Engineer: A lone histidine sits among the polar and acidic residues of this site, on a TraQ conjugal transfer family protein from Aureivirga. The binder is an antibody Fv, numbered sequentially along each chain.

The target: MRKYMIYLVLSVLFLMSCNSDDENPNFSITASYYQNIIVNTDTEIEVLIIPVENSIDSVYYYSYQLNGAGQVRIKDGDELQPGDEFETERLTSAFIFTPTQLGANYLNFTIHNNNSSREFEIFYDVIAE

The starting design: VH: EVQLVESGGGLVKPGGSLKLSCTASGFIFKIWDMSWVRQTPEKRLEWVAFISKGGSKKYYPDTVKGRFTISRDNAENTLYLQMSSLKSEDTAIYYCARLQAKTLAYWGLGTTLTVSS VL: DIQMTQSPSSLSASLGGRVTITCKASQDISYRAAWYQHKPGKGPRLLIHYATSLQPGIPSRFSGSGSGRDYSFSISNLEPEDVATYYCLQFYSGFSFGAGTKLELK

Folding the sequences together gives this model.
Amino acid sequence: MRKYMIYLVLSVLFLMSCNSDDENPNFSITASYYQNIIVNTDTEIEVLIIPVENSIDSVYYYSYQLNGAGQVRIKDGDELQPGDEFETERLTSAFIFTPTQLGANYLNFTIHNNNSSREFEIFYDVIAE
Amino acid sequence: EVQLVESGGGLVKPGGSLKLSCTASGFIFKIWDMSWVRQTPEKRLEWVAFISKGGSKKYYPDTVKGRFTISRDNAENTLYLQMSSLKSEDTAIYYCARLQAKTLAYWGLGTTLTVSS
Amino acid sequence: DIQMTQSPSSLSASLGGRVTITCKASQDISYRAAWYQHKPGKGPRLLIHYATSLQPGIPSRFSGSGSGRDYSFSISNLEPEDVATYYCLQFYSGFSFGAGTKLELK
């Protein structure tokens, strides 16, 4: 099997402003991921953090929760367990999800700094090869 | 370390009022949604109030709507529950809780309200 | 309102044993279930989130499963510290708790 060309679903998550209902958040996020993925096959999640102009925050913390089964790791880095925090000063981060359960899998990310928090959720439809 | 400490519980007659407080430490209070949950004498847990991180959204179950008001002071890291028109069925241990990932992730130790004639 | 029917109401089991507690939601809650441990004089402790995710610092002998309306929680290799009351919670629409399961060791 060569490579999947398309199940690119660009999900532009407008910042979880519906989840951050009454704050002036000091960052927004954009995430890029696939929805239809193959079991036991790595899939990339790219996250871009967009600070507001003149933000003083430089450190961000990621964590995730998974309904389903599989491994989440930092691209070219260590595995994360659900609820573990990954600290970074980078505005662009990439994660690898390797699903091990067919069907619906849900991956929820929480991202925060000292002034704001955001959440987004990815739905995956995991199929057999 | 996340710490939540409730206070202000006591003995109140039916029809009375009482205000509970919850002081937060060990985390950045203003960026998290908060709730109050109570445990009845029958050991049931019941959600009683929600407030958004900025304080603009407040939700209540019908059992307390119109009688209870949740509020917060983000400058003082304090959550409040103003209770009025108290009934005997409001007797409970009241917990404050911090939300994370849409659930009640961290809880305080509780403060006891007894409503009795 | 979503009702969570938790079974059993009480359990008695031996050290090193295994117990399973169930919750049935009155409607599909799409994996939005959590499990809590509650000991007298303390606040409830989140053990399992999103039906299956073991929380940091919680021993791996705790586990959760389920989907749709039907959810299960298990403790293997029971220890004395596991004596507590356990609650399920749905967070699909508002918050609703199961009635609780009191676990004792025999």

Analyst: That histidine is target H112, against which heavy-chain I31 and W32 rest. Every structure and binding effect here is inferred by computation, not observed.

Engineer: The first round pairs heavy-chain G55D with light-chain Y31I. Should we consider that a downgrade?

Analyst: Yes, a predicted downgrade. Light-chain Y31 lies against target N67 and Y106, while the glycine has no stable contact. Isoleucine may be a poor substitute for a flat ring, but the variant cannot be placed reliably, so its contacts are unknown.

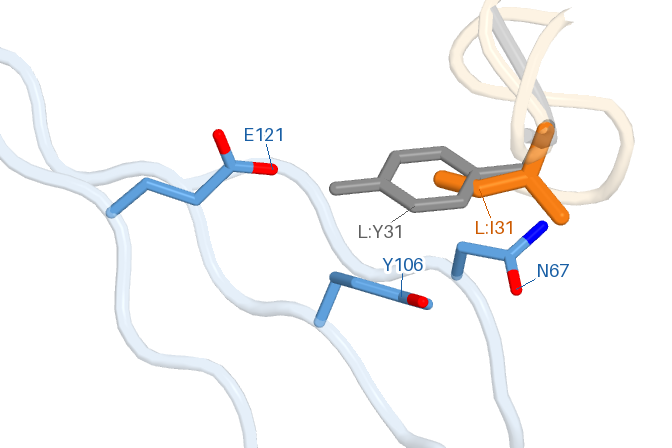
Light-chain Y31I near target N67, Y106 and E121, with the old side chain gray, the new one orange and target residues blue. These views use one predicted model apiece and draw its polar contacts as dashes; only those that persist from model to model count as bonds in the text.

Engineer: Up, down, or flat: binding after heavy-chain G54I and light-chain Y50D?

Analyst: Down, in the prediction. The glycine only grazes target E23. Light-chain Y50 covers target N67 and N108, and its backbone hydrogen-bonds to N67. No dependable structure emerges, though aspartate plausibly sacrifices packing while bringing negative charge to an acidic surface.

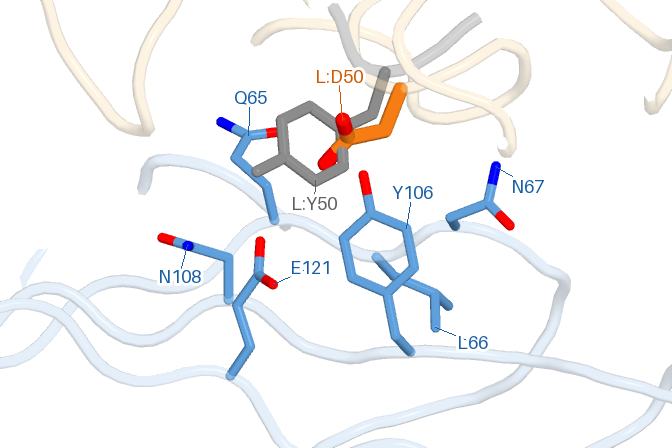
Light-chain Y50D beside target Q65, N67 and N108.

Engineer: Do light-chain Y31A and Y50K improve binding?

Analyst: No, a predicted regression. Both rings around target N67 disappear, and the binder's position becomes uncertain. A methyl group and a flexible lysine probably cannot replace those broad surfaces.

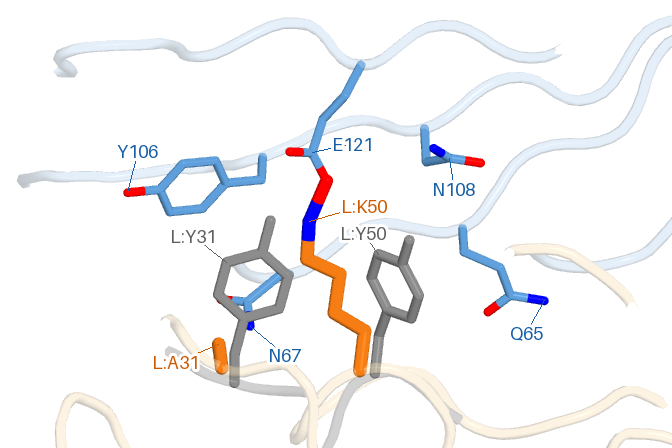
Light-chain Y31A and Y50K near target N67, Y106 and N108.

Engineer: Is heavy-chain S52H with light-chain S53H a downgrade?

Analyst: Yes, as modelled. Heavy-chain S52 hydrogen-bonds to target D21, and light-chain S53 to target Q65 and the L66 backbone. Histidine may be too bulky for such close polar contacts, although there is no trustworthy structure to show it.

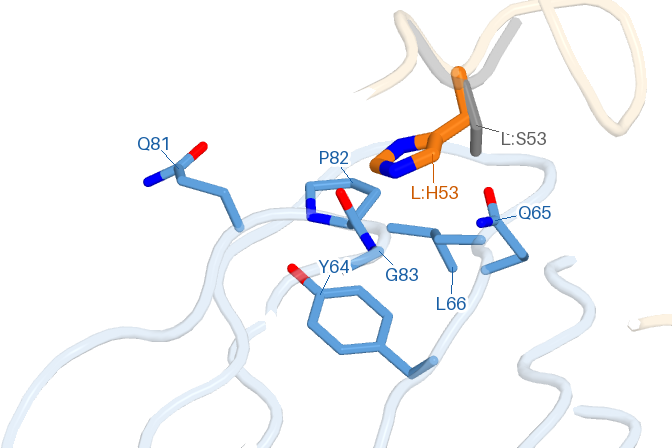
Light-chain S53H, laid onto the earlier design's pose, near target Q65, L66 and P82.

Engineer: Up, down, or flat after heavy-chain I31E and S56N?

Analyst: Predicted binding goes down. Heavy-chain I31 nestles against target H112, N115 and S116, with a backbone hydrogen bond to S117; the serine merely brushes target D21. The new contacts are unresolved, but partly burying glutamate's charge is likely costly.

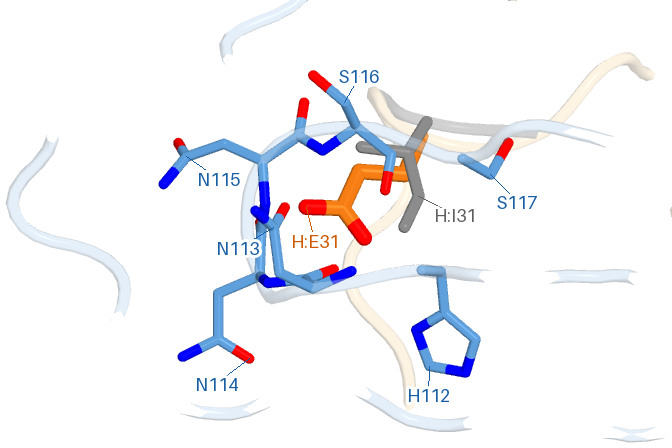
Heavy-chain I31E, overlaid on the earlier pose, beside target H112, N115 and S116.

Engineer: Does heavy-chain G54R with light-chain Y31R represent an improvement?

Analyst: No, a computed regression, with no clear binding arrangement. Arginine might seem suited to the acidic loop around target E23. However, this pair removes both a flexible glycine and the ring against target N67 and Y106, and either loss could outweigh any attraction.

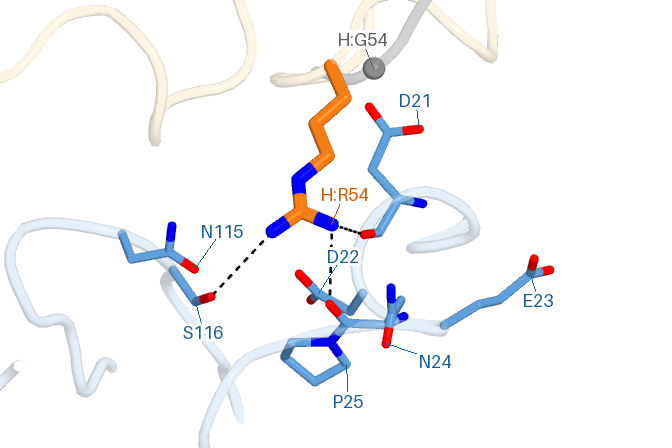
Heavy-chain G54R near target D21, D22 and E23.

Engineer: Should light-chain R32Y with Y50K count as a downgrade?

Analyst: Yes, a predicted one, so the start remains the best design so far. The edits remove the arginine's salt bridge to target E121 and the ring against target N67 and N108. The new tyrosine apparently cannot compensate, though its placement is uncertain.

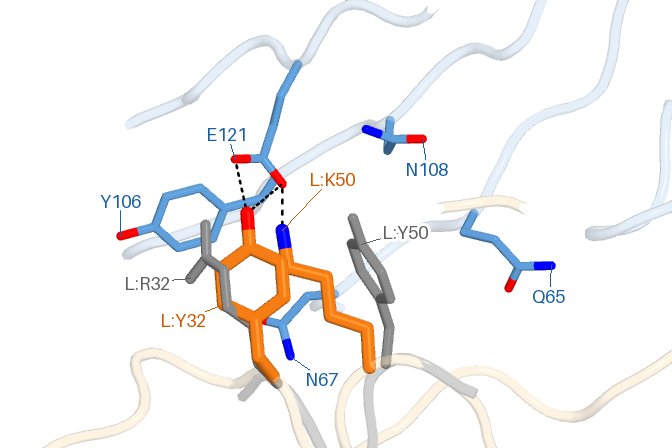
Light-chain R32Y and Y50K near target N67, N108 and E121.

Engineer: Up, down, or flat with light-chain Y50D and S53N?

Analyst: Down, as computed, again without a reliable structure. The ring against target N67 goes, and the longer asparagine may not reproduce serine's hydrogen bonds to target Q65 and L66.

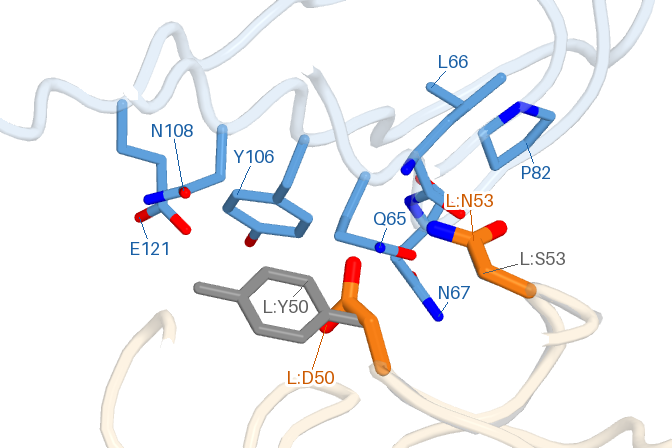
Light-chain Y50D and S53N, laid onto the earlier pose, near target Q65, L66 and N67.

Engineer: Do heavy-chain Q100Y and light-chain Y31F improve binding?

Analyst: Yes, a large predicted improvement, and both carry forward. The glutamine hardly reaches target S63 and E119, whereas heavy-chain Y100 hydrogen-bonds to S63 and packs against target Q65 and T110. Light-chain F31 still meets target N67 and Y106, suggesting the old hydroxyl is dispensable. Heavy-chain K30 also gains packing against target N115. A ring filling space over the target's strands is a plausible explanation, but neither edit is tested alone.

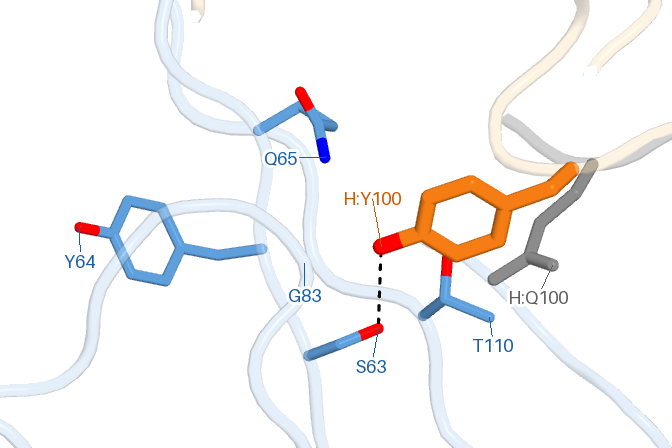
Heavy-chain Q100Y beside target S63, Q65 and T110.

Engineer: Is heavy-chain S56H with light-chain S53V a downgrade from that design?

Analyst: Yes, a modelled downgrade. Histidine reaches target D22, where the serine had no lasting contact. Valine keeps light-chain S53's packing against target P82 and touches target L66, but loses the hydrogen bond to its backbone. That bond may matter more than the added packing.

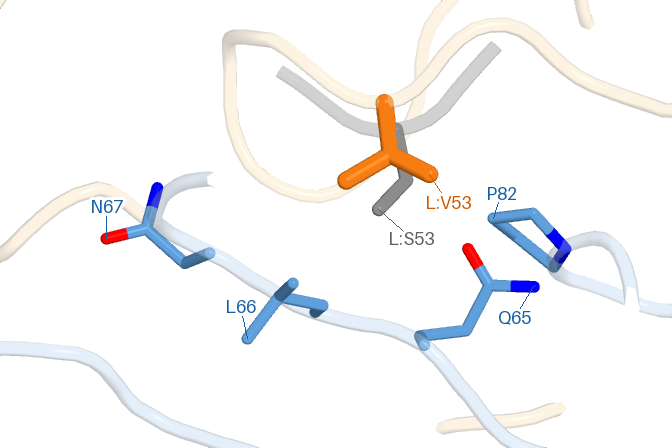
Light-chain S53V beside target L66 and P82.

Engineer: Up, down, or flat after heavy-chain Y100I and light-chain F31L?

Analyst: Far down, by prediction, and the binder has no convincing placement. Isoleucine cannot make tyrosine's hydrogen bond to target S63, and leucine replaces the ring against target N67 and Y106. Hydrophobicity alone seems insufficient at one or both positions.

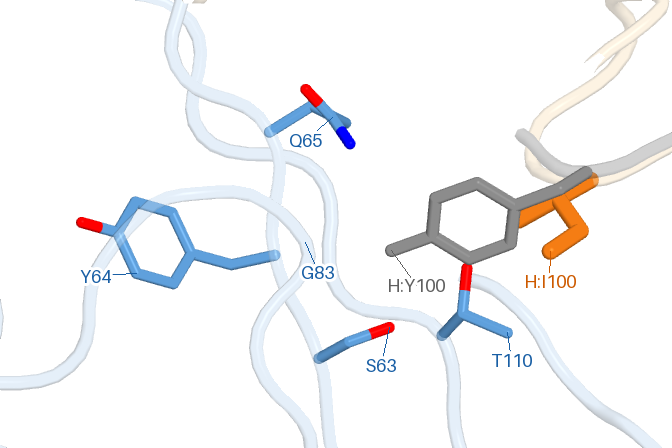
Heavy-chain Y100I near target S63, Q65 and T110.

Engineer: Are heavy-chain I28L and G55D an improvement?

Analyst: No, a predicted regression. Leucine touches target N114 just as isoleucine does. Aspartate, however, puts a negative charge near target E23 where glycine had no steady partner, and heavy-chain K30 loses its hydrogen bond and packing with target N115. Repulsion may contribute.

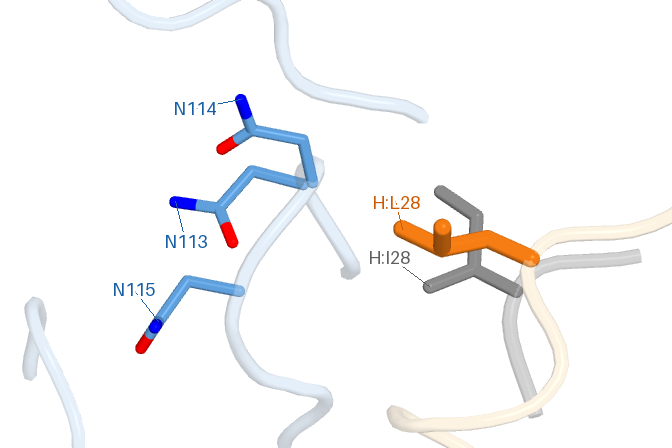
Heavy-chain I28L beside target N113, N114 and N115.

Engineer: Should we call heavy-chain Y100K with light-chain A33L a downgrade?

Analyst: Yes, in the prediction. Lysine keeps the contacts with target S63 and T110 and adds a salt bridge to target E85, but no longer covers target Q65. Light-chain position 33 has no stable target contact either way. Elsewhere, heavy-chain I31 trades packing for a backbone hydrogen bond at target S117, heavy-chain K53 loses its bond there, and heavy-chain K30 loses packing against target N115. The salt bridge seemingly does not repay these losses.

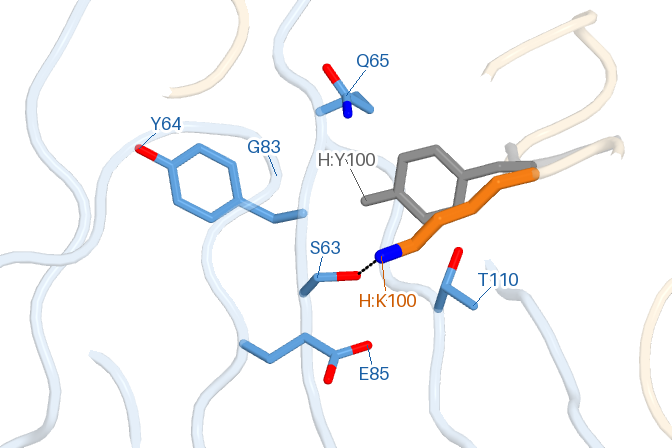
Heavy-chain Y100K near target S63, Q65, E85 and T110.

Engineer: Up, down, or flat with heavy-chain L99I and T103G?

Analyst: Up, as predicted, making this the best design so far. Neither position holds a target contact before or after. Light-chain Y50 shifts its packing from target N108 to Y106, and heavy-chain K30 loses packing against target N115. These contacts do not explain the gain; perhaps the loop carrying heavy-chain Y100 settles differently.

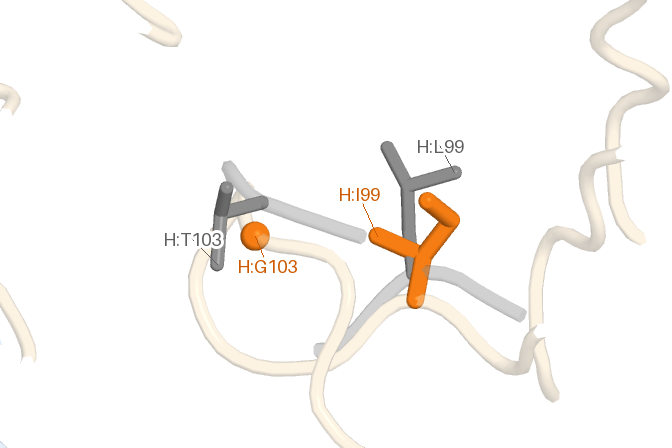
Heavy-chain L99I and T103G, with no target residue close enough to draw.

Engineer: Do light-chain S53R and P56S improve on that?

Analyst: No, a large predicted regression. Light-chain S53 bonds to the target L66 backbone and touches target P82, while the proline rests on target P82 and G83. The new arrangement is unresolved, but arginine may crowd the spot, and losing proline may loosen the loop.

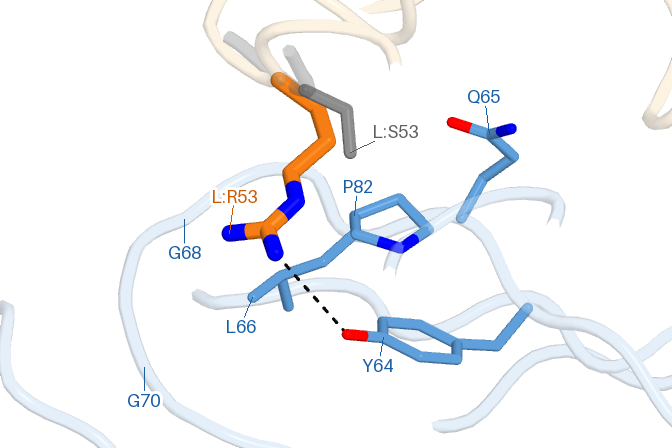
Light-chain S53R near target Q65, L66 and P82.

Engineer: Is heavy-chain Y100K with G103T a downgrade?

Analyst: Yes, a large computed one. Lysine again bonds to target S63 and pairs with E85, but forfeits tyrosine's packing across target S63, Q65, G83 and T110. The restored threonine, like the glycine, makes no steady contact. Heavy-chain K30 loses its hydrogen bond to target N115, although heavy-chain I31 and K53 gain bonds to target S117 and light-chain Y50 regains target N108. Losing the ring probably hurts, but the threonine may share the blame.

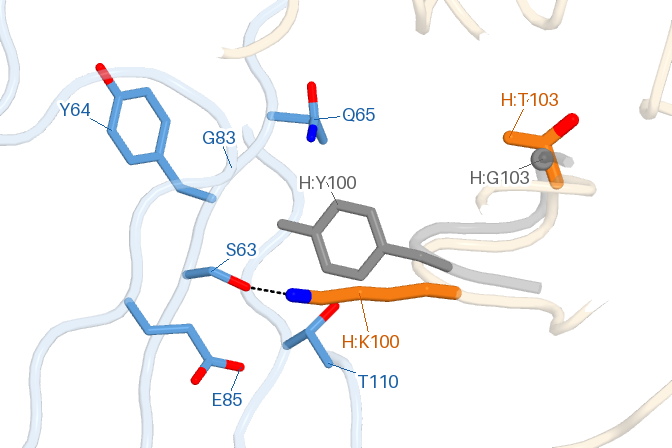
Heavy-chain Y100K and G103T, with target S63, Q65, G83, E85 and T110.

Engineer: Which design is best overall?

Analyst: The one carrying heavy-chain L99I, Q100Y and T103G with light-chain Y31F. Its predicted binding is far better than the start's, with moderate confidence in the interface.

Its sequence: VH: EVQLVESGGGLVKPGGSLKLSCTASGFIFKIWDMSWVRQTPEKRLEWVAFISKGGSKKYYPDTVKGRFTISRDNAENTLYLQMSSLKSEDTAIYYCARIYAKGLAYWGLGTTLTVSS VL: DIQMTQSPSSLSASLGGRVTITCKASQDISFRAAWYQHKPGKGPRLLIHYATSLQPGIPSRFSGSGSGRDYSFSISNLEPEDVATYYCLQFYSGFSFGAGTKLELK

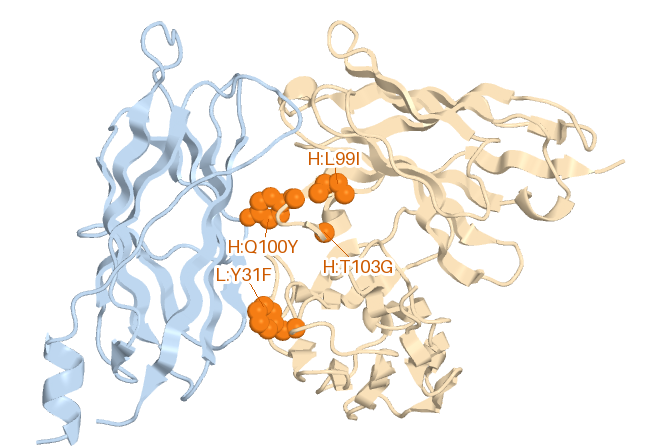
The whole final complex, target pale blue and binder pale orange, with side chains that differ from the start as orange spheres.

Engineer: What does this target want from a binder?

Analyst: The predictions favor aromatic rings across its polar strands: tyrosine at heavy-chain 100 over target S63, Q65 and T110, and light-chain F31 and Y50 around target N67 and Y106. They favor a small hydrogen-bonding serine at light-chain 53 for the target L66 backbone, and heavy-chain I99 and G103 as a pair.

Around that core, the best model keeps hydrophobic heavy-chain I31 and W32 against target H112, and small heavy-chain residues at 52 and 54 to 56 bonding to target D21. Heavy-chain K102 and light-chain R32 form salt bridges with target E119 and E121, respectively.

Because the edits come in pairs, single-position lessons remain inferences. Still, the predictions disfavor replacing those rings with aliphatic or charged side chains, enlarging light-chain S53, and putting an acid beside target E23. Positive charge alone appears to be no substitute for fit, even on this acidic surface.